# Shaping a Minibinder Against a MaoC-like Protein

The target was a bacterial MaoC-like domain-containing protein: MAIWFEDLKIGNKYKTKSSIFFQYEVKIFSEVAYDRNPLHLDSEYARKRFPFRKMIVHGELIASRMTALGALLIGYDPIMLHKKTETDFLAPLCVGDAFFCEYEVIDKKISDHKRYGEVIFNVKLIKKELDILVAEGTRELVIFKKP

The starting design was a helical minibinder of 94 residues: SKEKKIRKKYQLEFYEAAANASDDDEEMAKELVDKLKEIADKASESDGEEAEAIQKALKQLIKVLLSMMDPDDKKKLIKLINKNPKLKKVLESI

Co-folded model of the target and the binder:
């Protein structure tokens, strides 16, 4: 069921579906985004890179999945647009790591417009192994009121 | 927030130390634990929200190491952590 502006109350928390990255998605993203840093693509190169010595997923790809999981949670119809995104990257994430996001409503801004309002979420991406906080930031969305 | 600033500060300090660590696995583990000890000491020298934020950052860093390191390196790390009472306590909370 879609989540409309009126349904979102400050302090409400939502847990998204679980997700995982595959290496083919990392390869596609590197081609689309023009970010071919071998840290993401070459295991031998990554093995020489302290401290983790593993290929890691692009920060921007992580951020995009955080947003996508939120959109699946809310539904596409209520979302008018994304106004601003901020993301801090706090720990590495690897292909095969299972994760999910927590969305929390931290503010609502009343719009002059009858049909929509602004909502600010704090969003955490949590790796299931040991509940590691991989990324955290805000998403400012313009969300429609119920039709 | 103050918590987010403290978290970023100590994560940066740790990752800088990690980036400069020895290529030797035994020496690397020692250098990482020495840095964790420094962070633990800073938490003890602090109070209130600052101390709690530093402790959360420390716990997060140990979790990341446990998750990312090879089994052999992890075993060495755990052994060294267990020799330090403050770090041992954090490890037991995980």
């Amino acid at each position: 069921m879609a989540i409309w502006f009126e349904d979102l109350k400050i302090g409400n928390k939502y847990k998204t579906k679980s997700s995982i990255f595959f290496q083919y998605e990392v390869k596609i993203f590197s081609e689309v985004a023009y970010d071919r840093n071998p840290l993401h693509l070459d295991s031998e190169y990554a093995r020489k890179r302290f401290p983790f010595r593993k290929m890691i997923v692009h920060g921007e790809l992580i951020a995009s999945r955080m947003t996508a999981l939120g959109a699946l949670l809310i539904g596409y119809d209520p979302i008018m647009l994304h106004k601003k995104t901020e993301t801090d990257f706090l720990a590495p994430l690897c292909v095969g790591d299972a994760f999910f996001c927590e969305y929390e409503v931290i503010d609502k801004k009343i719009s002059d417009h009858k049909r929509y309002g602004e909502v600010i979420f704090n969003v955490k991406l949590i790796k299931k192994e040991l509940d590691i906080l991989v990324a955290e930031g805000t998403r400012e969305l313009v969300i429609f009121k119920k039709p | 927030s103050k918590e987010k600033k403290i978290r970023k500060k100590y994560q940066l300090e740790f990752y800088e130390a990690a980036a400069n660590a020895s290529d030797d696995d035994e020496e690397m583990a020692k250098e990482l634990v020495d840095k964790l000890k420094e962070i633990a000491d800073k938490a003890s020298e602090s109070d209130g929200e600052e101390a709690e934020a530093i402790q959360k950052a420390l716990k997060q860093l140990i979790k990341v190491l446990l998750s990312m390191m090879d089994p052999d390196d992890k075993k060495k790390l755990i052994k060294l952590i267990n020799k330090n009472p403050k770090l041992k306590k954090v490890l037991e909370s995980i």

The site combined target strand residues, including Asp88 and Glu136, with loops bearing Phe50 to Lys54, Leu90 to Cys94 and Glu129 to Asp131. The binder approached mainly through helices 1 and 3. Every structure and binding outcome here was computed, not measured. Each trial was compared with the working design, the best so far.

## Trial 1

Ala18Gln/Met68Phe ranked far lower and was discarded. In helix 1, Gln18 kept alanine's contact with target Phe50 but lost Pro51. In helix 3, Phe68 still lay against target Phe52, Pro92 and Cys94, but lacked methionine's backbone hydrogen bond to Lys54. Binder Met28 and Leu32 also left Phe50, so the bulkier residues may have disturbed the fit.

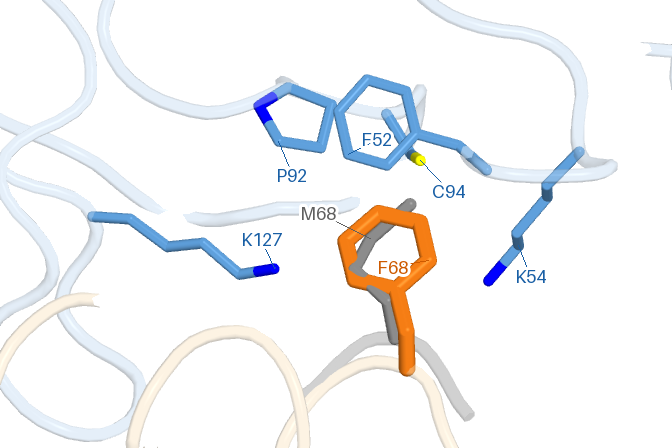
Met68Phe (old side chain gray, new orange) is shown with target Phe52, Pro92 and Cys94 (blue). Throughout, dashed lines are the polar contacts of just the one model drawn; the description keeps to bonds found in a majority of the models.

## Trial 2

Tyr15Asn/Gln60Asn/Asp73Glu was predicted to be beneficial and became the working design. Asn15 in helix 1 gave up target Phe52 but retained the hydrogen bond to Leu90's backbone. Asn60 in helix 3 kept its bond to target Leu133's backbone and added packing there. In helix 4, the longer Glu73 formed a new salt bridge with target Arg53. No swap could be credited individually.

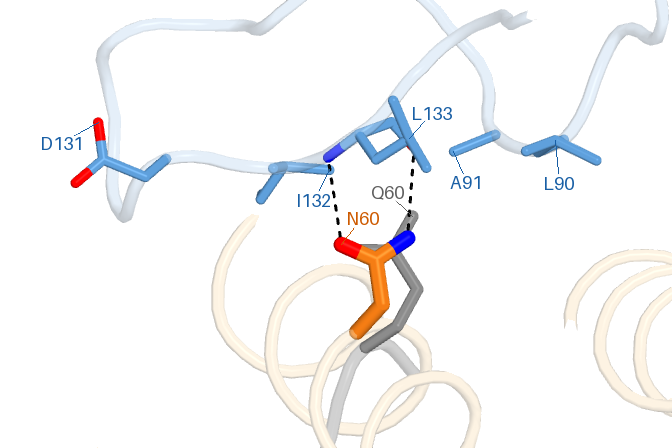
Gln60Asn is shown beside target Ile132 and Leu133.

## Trial 3

With Arg7Tyr/Glu73Lys, the modelled interaction got much weaker. Tyr7 in helix 1 packed against target Leu90 and hydrogen-bonded to its backbone, but sacrificed arginine's salt bridge with Glu136. Reversing the charge at binder position 73 removed the bridge to target Arg53. The lost charge pairs probably outweighed the gains.

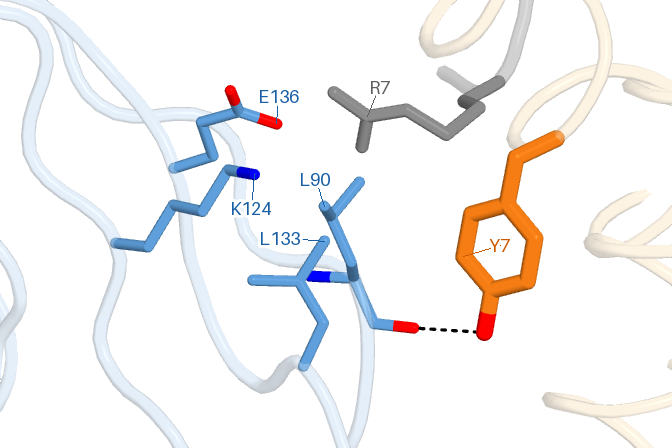
Arg7Tyr is shown with target Leu90, Lys124 and Glu136.

## Trial 4

Arg7Glu/Ala18Phe was far inferior by the score. Arg7 had sat near the like-charged target Lys124, but its acidic replacement found no stable partner and could not pair with Glu136. Phe18 reached target Phe50 as well as Pro51, while the binder shifted and its Asn15 lost the bond to Leu90.

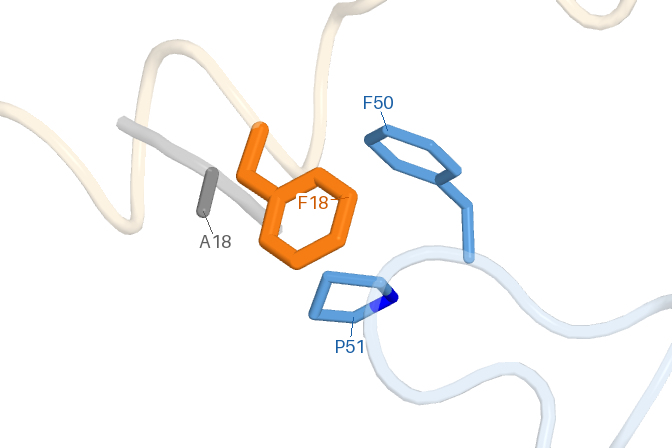
Ala18Phe is shown with target Phe50 and Pro51.

## Trial 5

Lys8Arg/Asn60Trp ranked much lower. Lys8 in helix 1 had packed against target Asp88 and formed a salt bridge with it; arginine, despite sharing its charge, only grazed that residue. Trp60 kept the bond to target Leu133's backbone but packed against Leu90 and Ala91 instead, possibly crowding the interface.

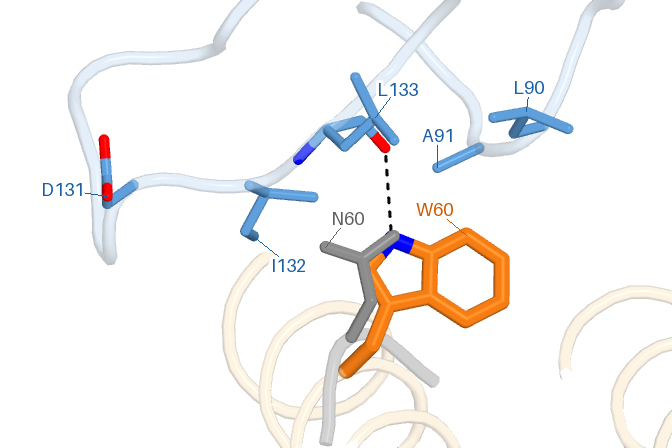
Asn60Trp is shown with target Leu90, Ala91 and Leu133.

## Trial 6

Leu12Ile/Ala21Ser was predicted to be deleterious. Ile12 in helix 1 lost leucine's faint contact with target Phe89 and Leu90, while Ser21, in a loop, just brushed Phe50. The hydrogen bond to Leu90's backbone passed from binder Asn15 to Gln11. These small changes did not clearly explain the decline.

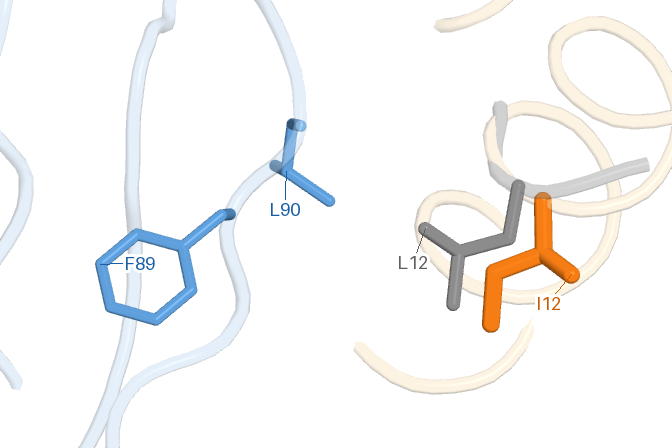
Leu12Ile is shown near target Phe89 and Leu90.

## Trial 7

The modelled interaction weakened with Arg7Asn/Ala18Val/Glu73Trp. Asn7 rested on target Leu90, Val18 kept alanine's contact with Pro51, and Trp73 met Phe50. The salt bridges to target Glu136 and Arg53 both disappeared, suggesting that added packing did not replace charge pairing.

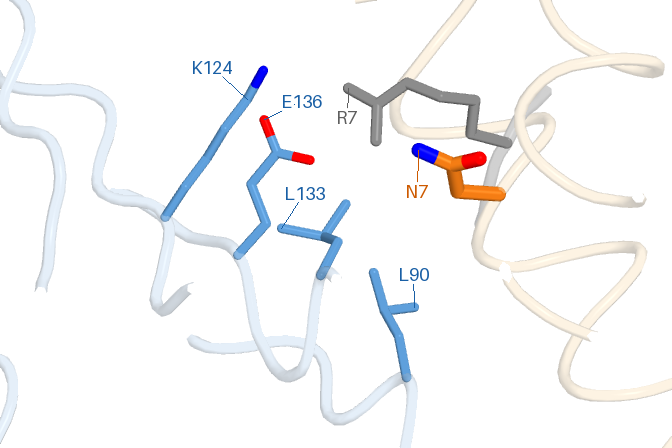
Arg7Asn is shown with target Leu90 and Glu136.

## Trial 8

Asn15Leu/Lys63Arg ranked far below the working design. In helix 3, Arg63 reproduced lysine's packing against target Leu130 and Ile132 and its bond to Leu130's backbone. Leucine's side chain cannot form hydrogen bonds, and position 15 lost its link to target Leu90's backbone, making that swap the likelier cause.

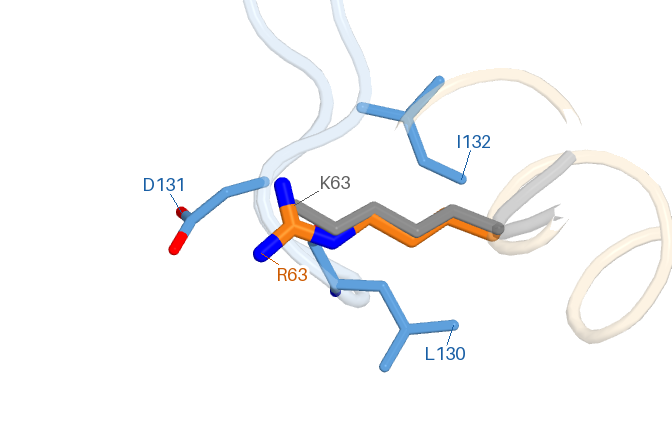
Lys63Arg is shown with target Leu130 and Ile132.

## Trial 9

Gln11Phe/Met68Asp was predicted to be strongly deleterious. Phe11 in helix 1 extended glutamine's packing from target Leu90 to Phe89, but binder Asn15 lost its hydrogen bond. Asp68 gained salt bridges with target Lys54 and Lys127, yet left Cys94 and sat near the like-charged Asp97. A carboxylate may have suited methionine's largely nonpolar niche poorly.

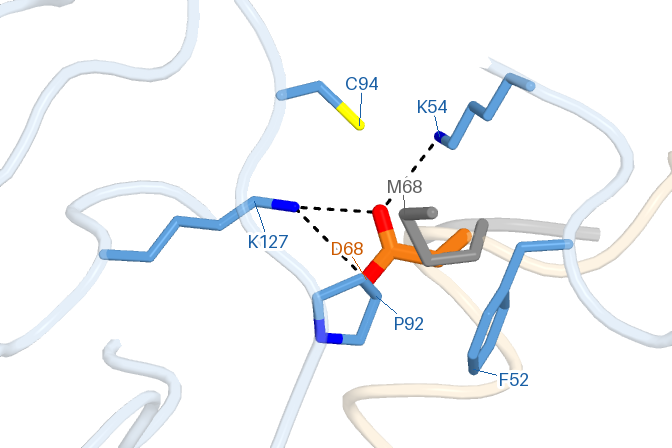
Met68Asp is shown with target Phe52, Lys54, Pro92, Cys94 and Lys127.

## Trial 10

Gln11Ile/Lys56Ala ranked higher, and both swaps entered the working design. Ile11 packed against target Leu90 as glutamine had, now pairing two hydrophobic side chains, and binder Arg7 gained contact with Leu133. Position 56 in helix 3 had no lasting target contact before or after. Isoleucine offered the more direct explanation, but was never tested alone.

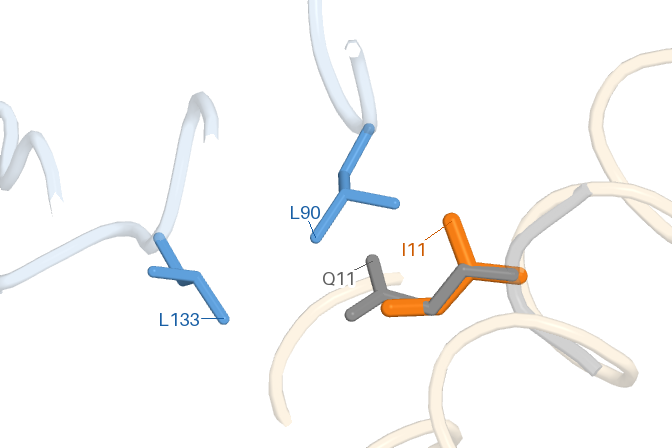
Gln11Ile is shown with target Leu90 and Leu133.

## Trial 11

Met28Tyr/Val64Phe was inferior by the score. In helix 2, Met28 had only skimmed target Arg53, whereas tyrosine packed against Phe50. In helix 3, Phe64 retained target Ala91 and Pro92 but lost Phe52, suggesting that compact valine fitted this hydrophobic patch better.

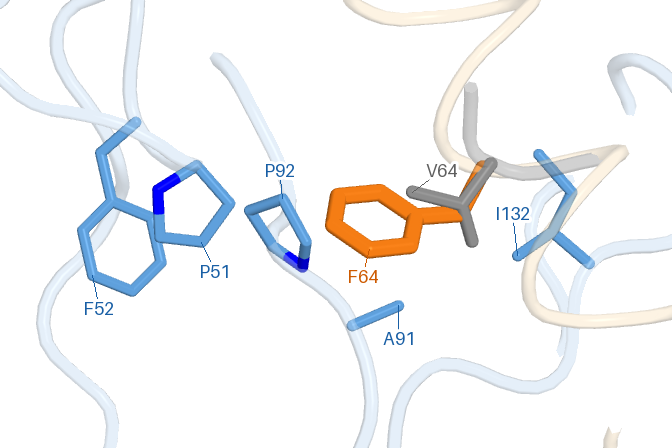
Val64Phe is shown with target Phe52, Ala91 and Pro92.

## Trial 12

Asn60Gln/Asp70Ser weakened the modelled interaction. Gln60 preserved both the packing and the backbone hydrogen bond at target Leu133, while Ser70, in a loop, lost aspartate's marginal contact with Arg53. Removing negative charge near that arginine may have mattered, but the contacts left the cause unclear.

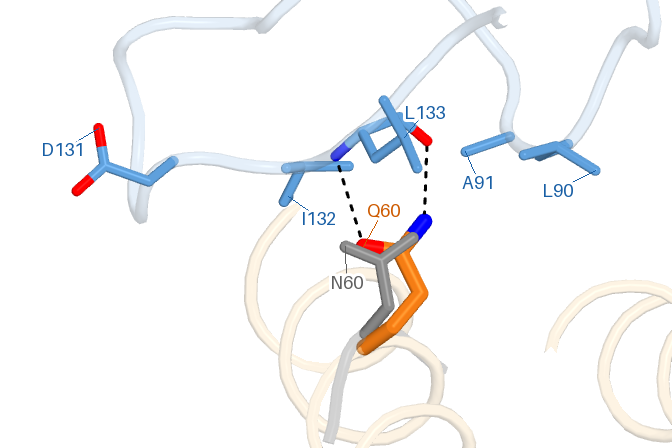
Asn60Gln is shown beside target Ile132 and Leu133.

## Trial 13

Leu12Tyr/Asn15Tyr was predicted to be roughly neutral and was not kept. Tyr12 turned a faint contact into a hydrogen bond with target Phe89's backbone. Tyr15 maintained the bond to Leu90's backbone and added packing against Phe52 and Leu90. Binder Asp25 lost a salt bridge with target Arg53, perhaps offsetting these gains.

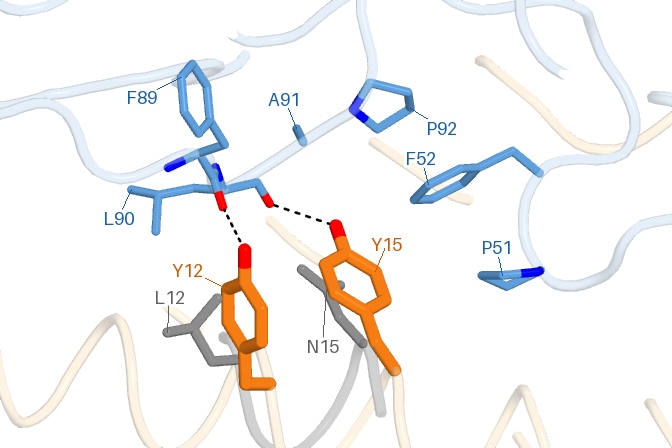
Leu12Tyr and Asn15Tyr are shown with target Phe52, Phe89 and Leu90.

## Trial 14

Met28Phe/Lys63Tyr/Met68Leu ranked far lower. The swaps replaced a peripheral methionine, the lysine bonded to target Leu130 and the methionine lying against Phe52, Pro92 and Cys94. The binder could not be placed reliably, so no new contacts could explain the result.

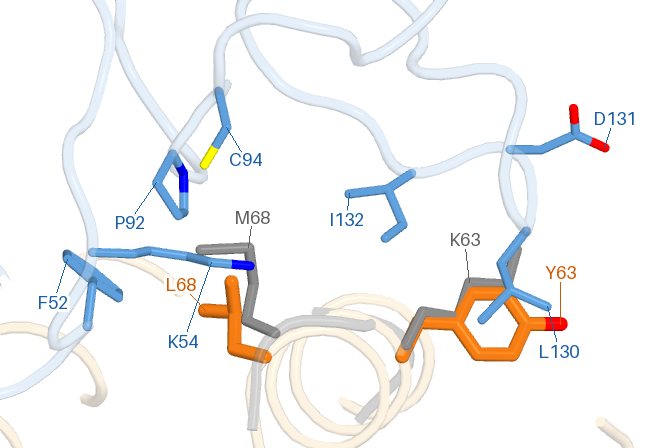
Lys63Tyr and Met68Leu are shown with target Phe52, Pro92, Leu130 and Ile132.

## Trial 15

Lys63Ala/Leu65Asn/Met68Glu made the modelled interaction much weaker. Ala63 still touched target Leu130 and Ile132 but lost the backbone hydrogen bond, and Asn65 in helix 3 lost leucine's slight contact with Phe52. Glu68 paired with target Lys54 and Lys127 while abandoning Phe52 and Cys94. Both binder salt bridges to Arg53 also vanished, so the new charge pairs apparently could not cover the losses.

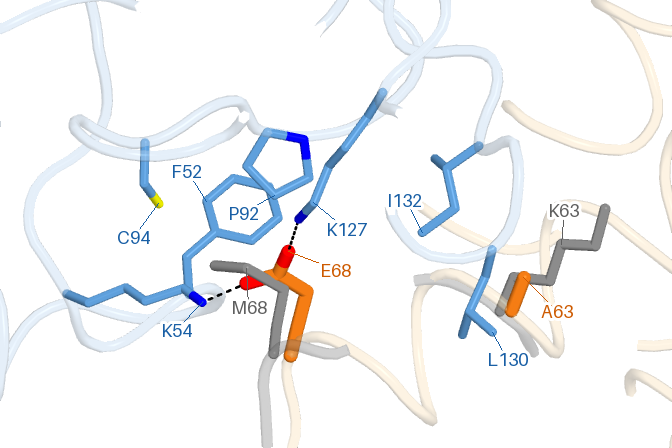
Lys63Ala and Met68Glu are shown with target Phe52, Lys54, Lys127 and Leu130.

## What the target wants

The best design came from trial 10 and carried Gln11Ile/Tyr15Asn/Lys56Ala/Gln60Asn/Asp73Glu. It ranked above the start, and its interface was predicted with confidence: SKEKKIRKKYILEFNEAAANASDDDEEMAKELVDKLKEIADKASESDGEEAEAIQAALKNLIKVLLSMMDPDEKKKLIKLINKNPKLKKVLESI

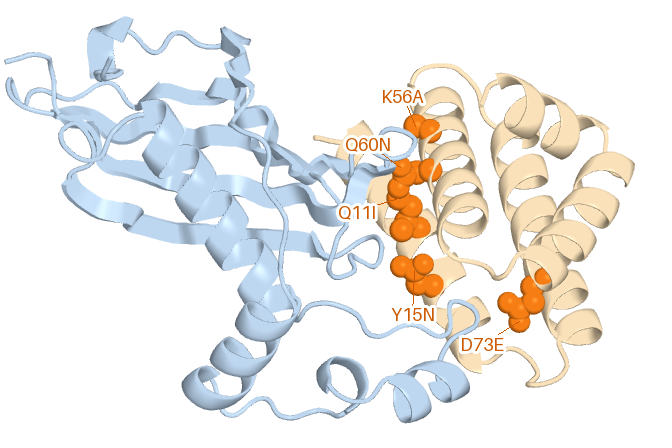
The final complex shows the target in pale blue, the binder in pale orange and the changed side chains as orange spheres.

The predictions favored a nonpolar center, with binder Ile11 against target Leu90, and compact Val64 and flexible Met68 against Phe52 and Pro92. Around it, they favored hydrogen bonds to the target backbone: asparagine or tyrosine at binder position 15 to Leu90, Asn60 to Leu133, and Lys63 to Leu130. Binder Lys4 and Ser67 added bonds to target Asn122 and to Lys127 and Glu129, respectively, though neither was varied.

Complementary charges completed the modelled interface: binder Arg7 with target Glu136, Lys8 with Asp88, and Asp25 and Glu73 with Arg53. The predictions argued against breaking these pairs, enlarging Ala18, placing aromatic rings at 60 or 64, or replacing Met68, even to gain salt bridges. Because swaps always came in groups, these preferences remained inferences about individual positions.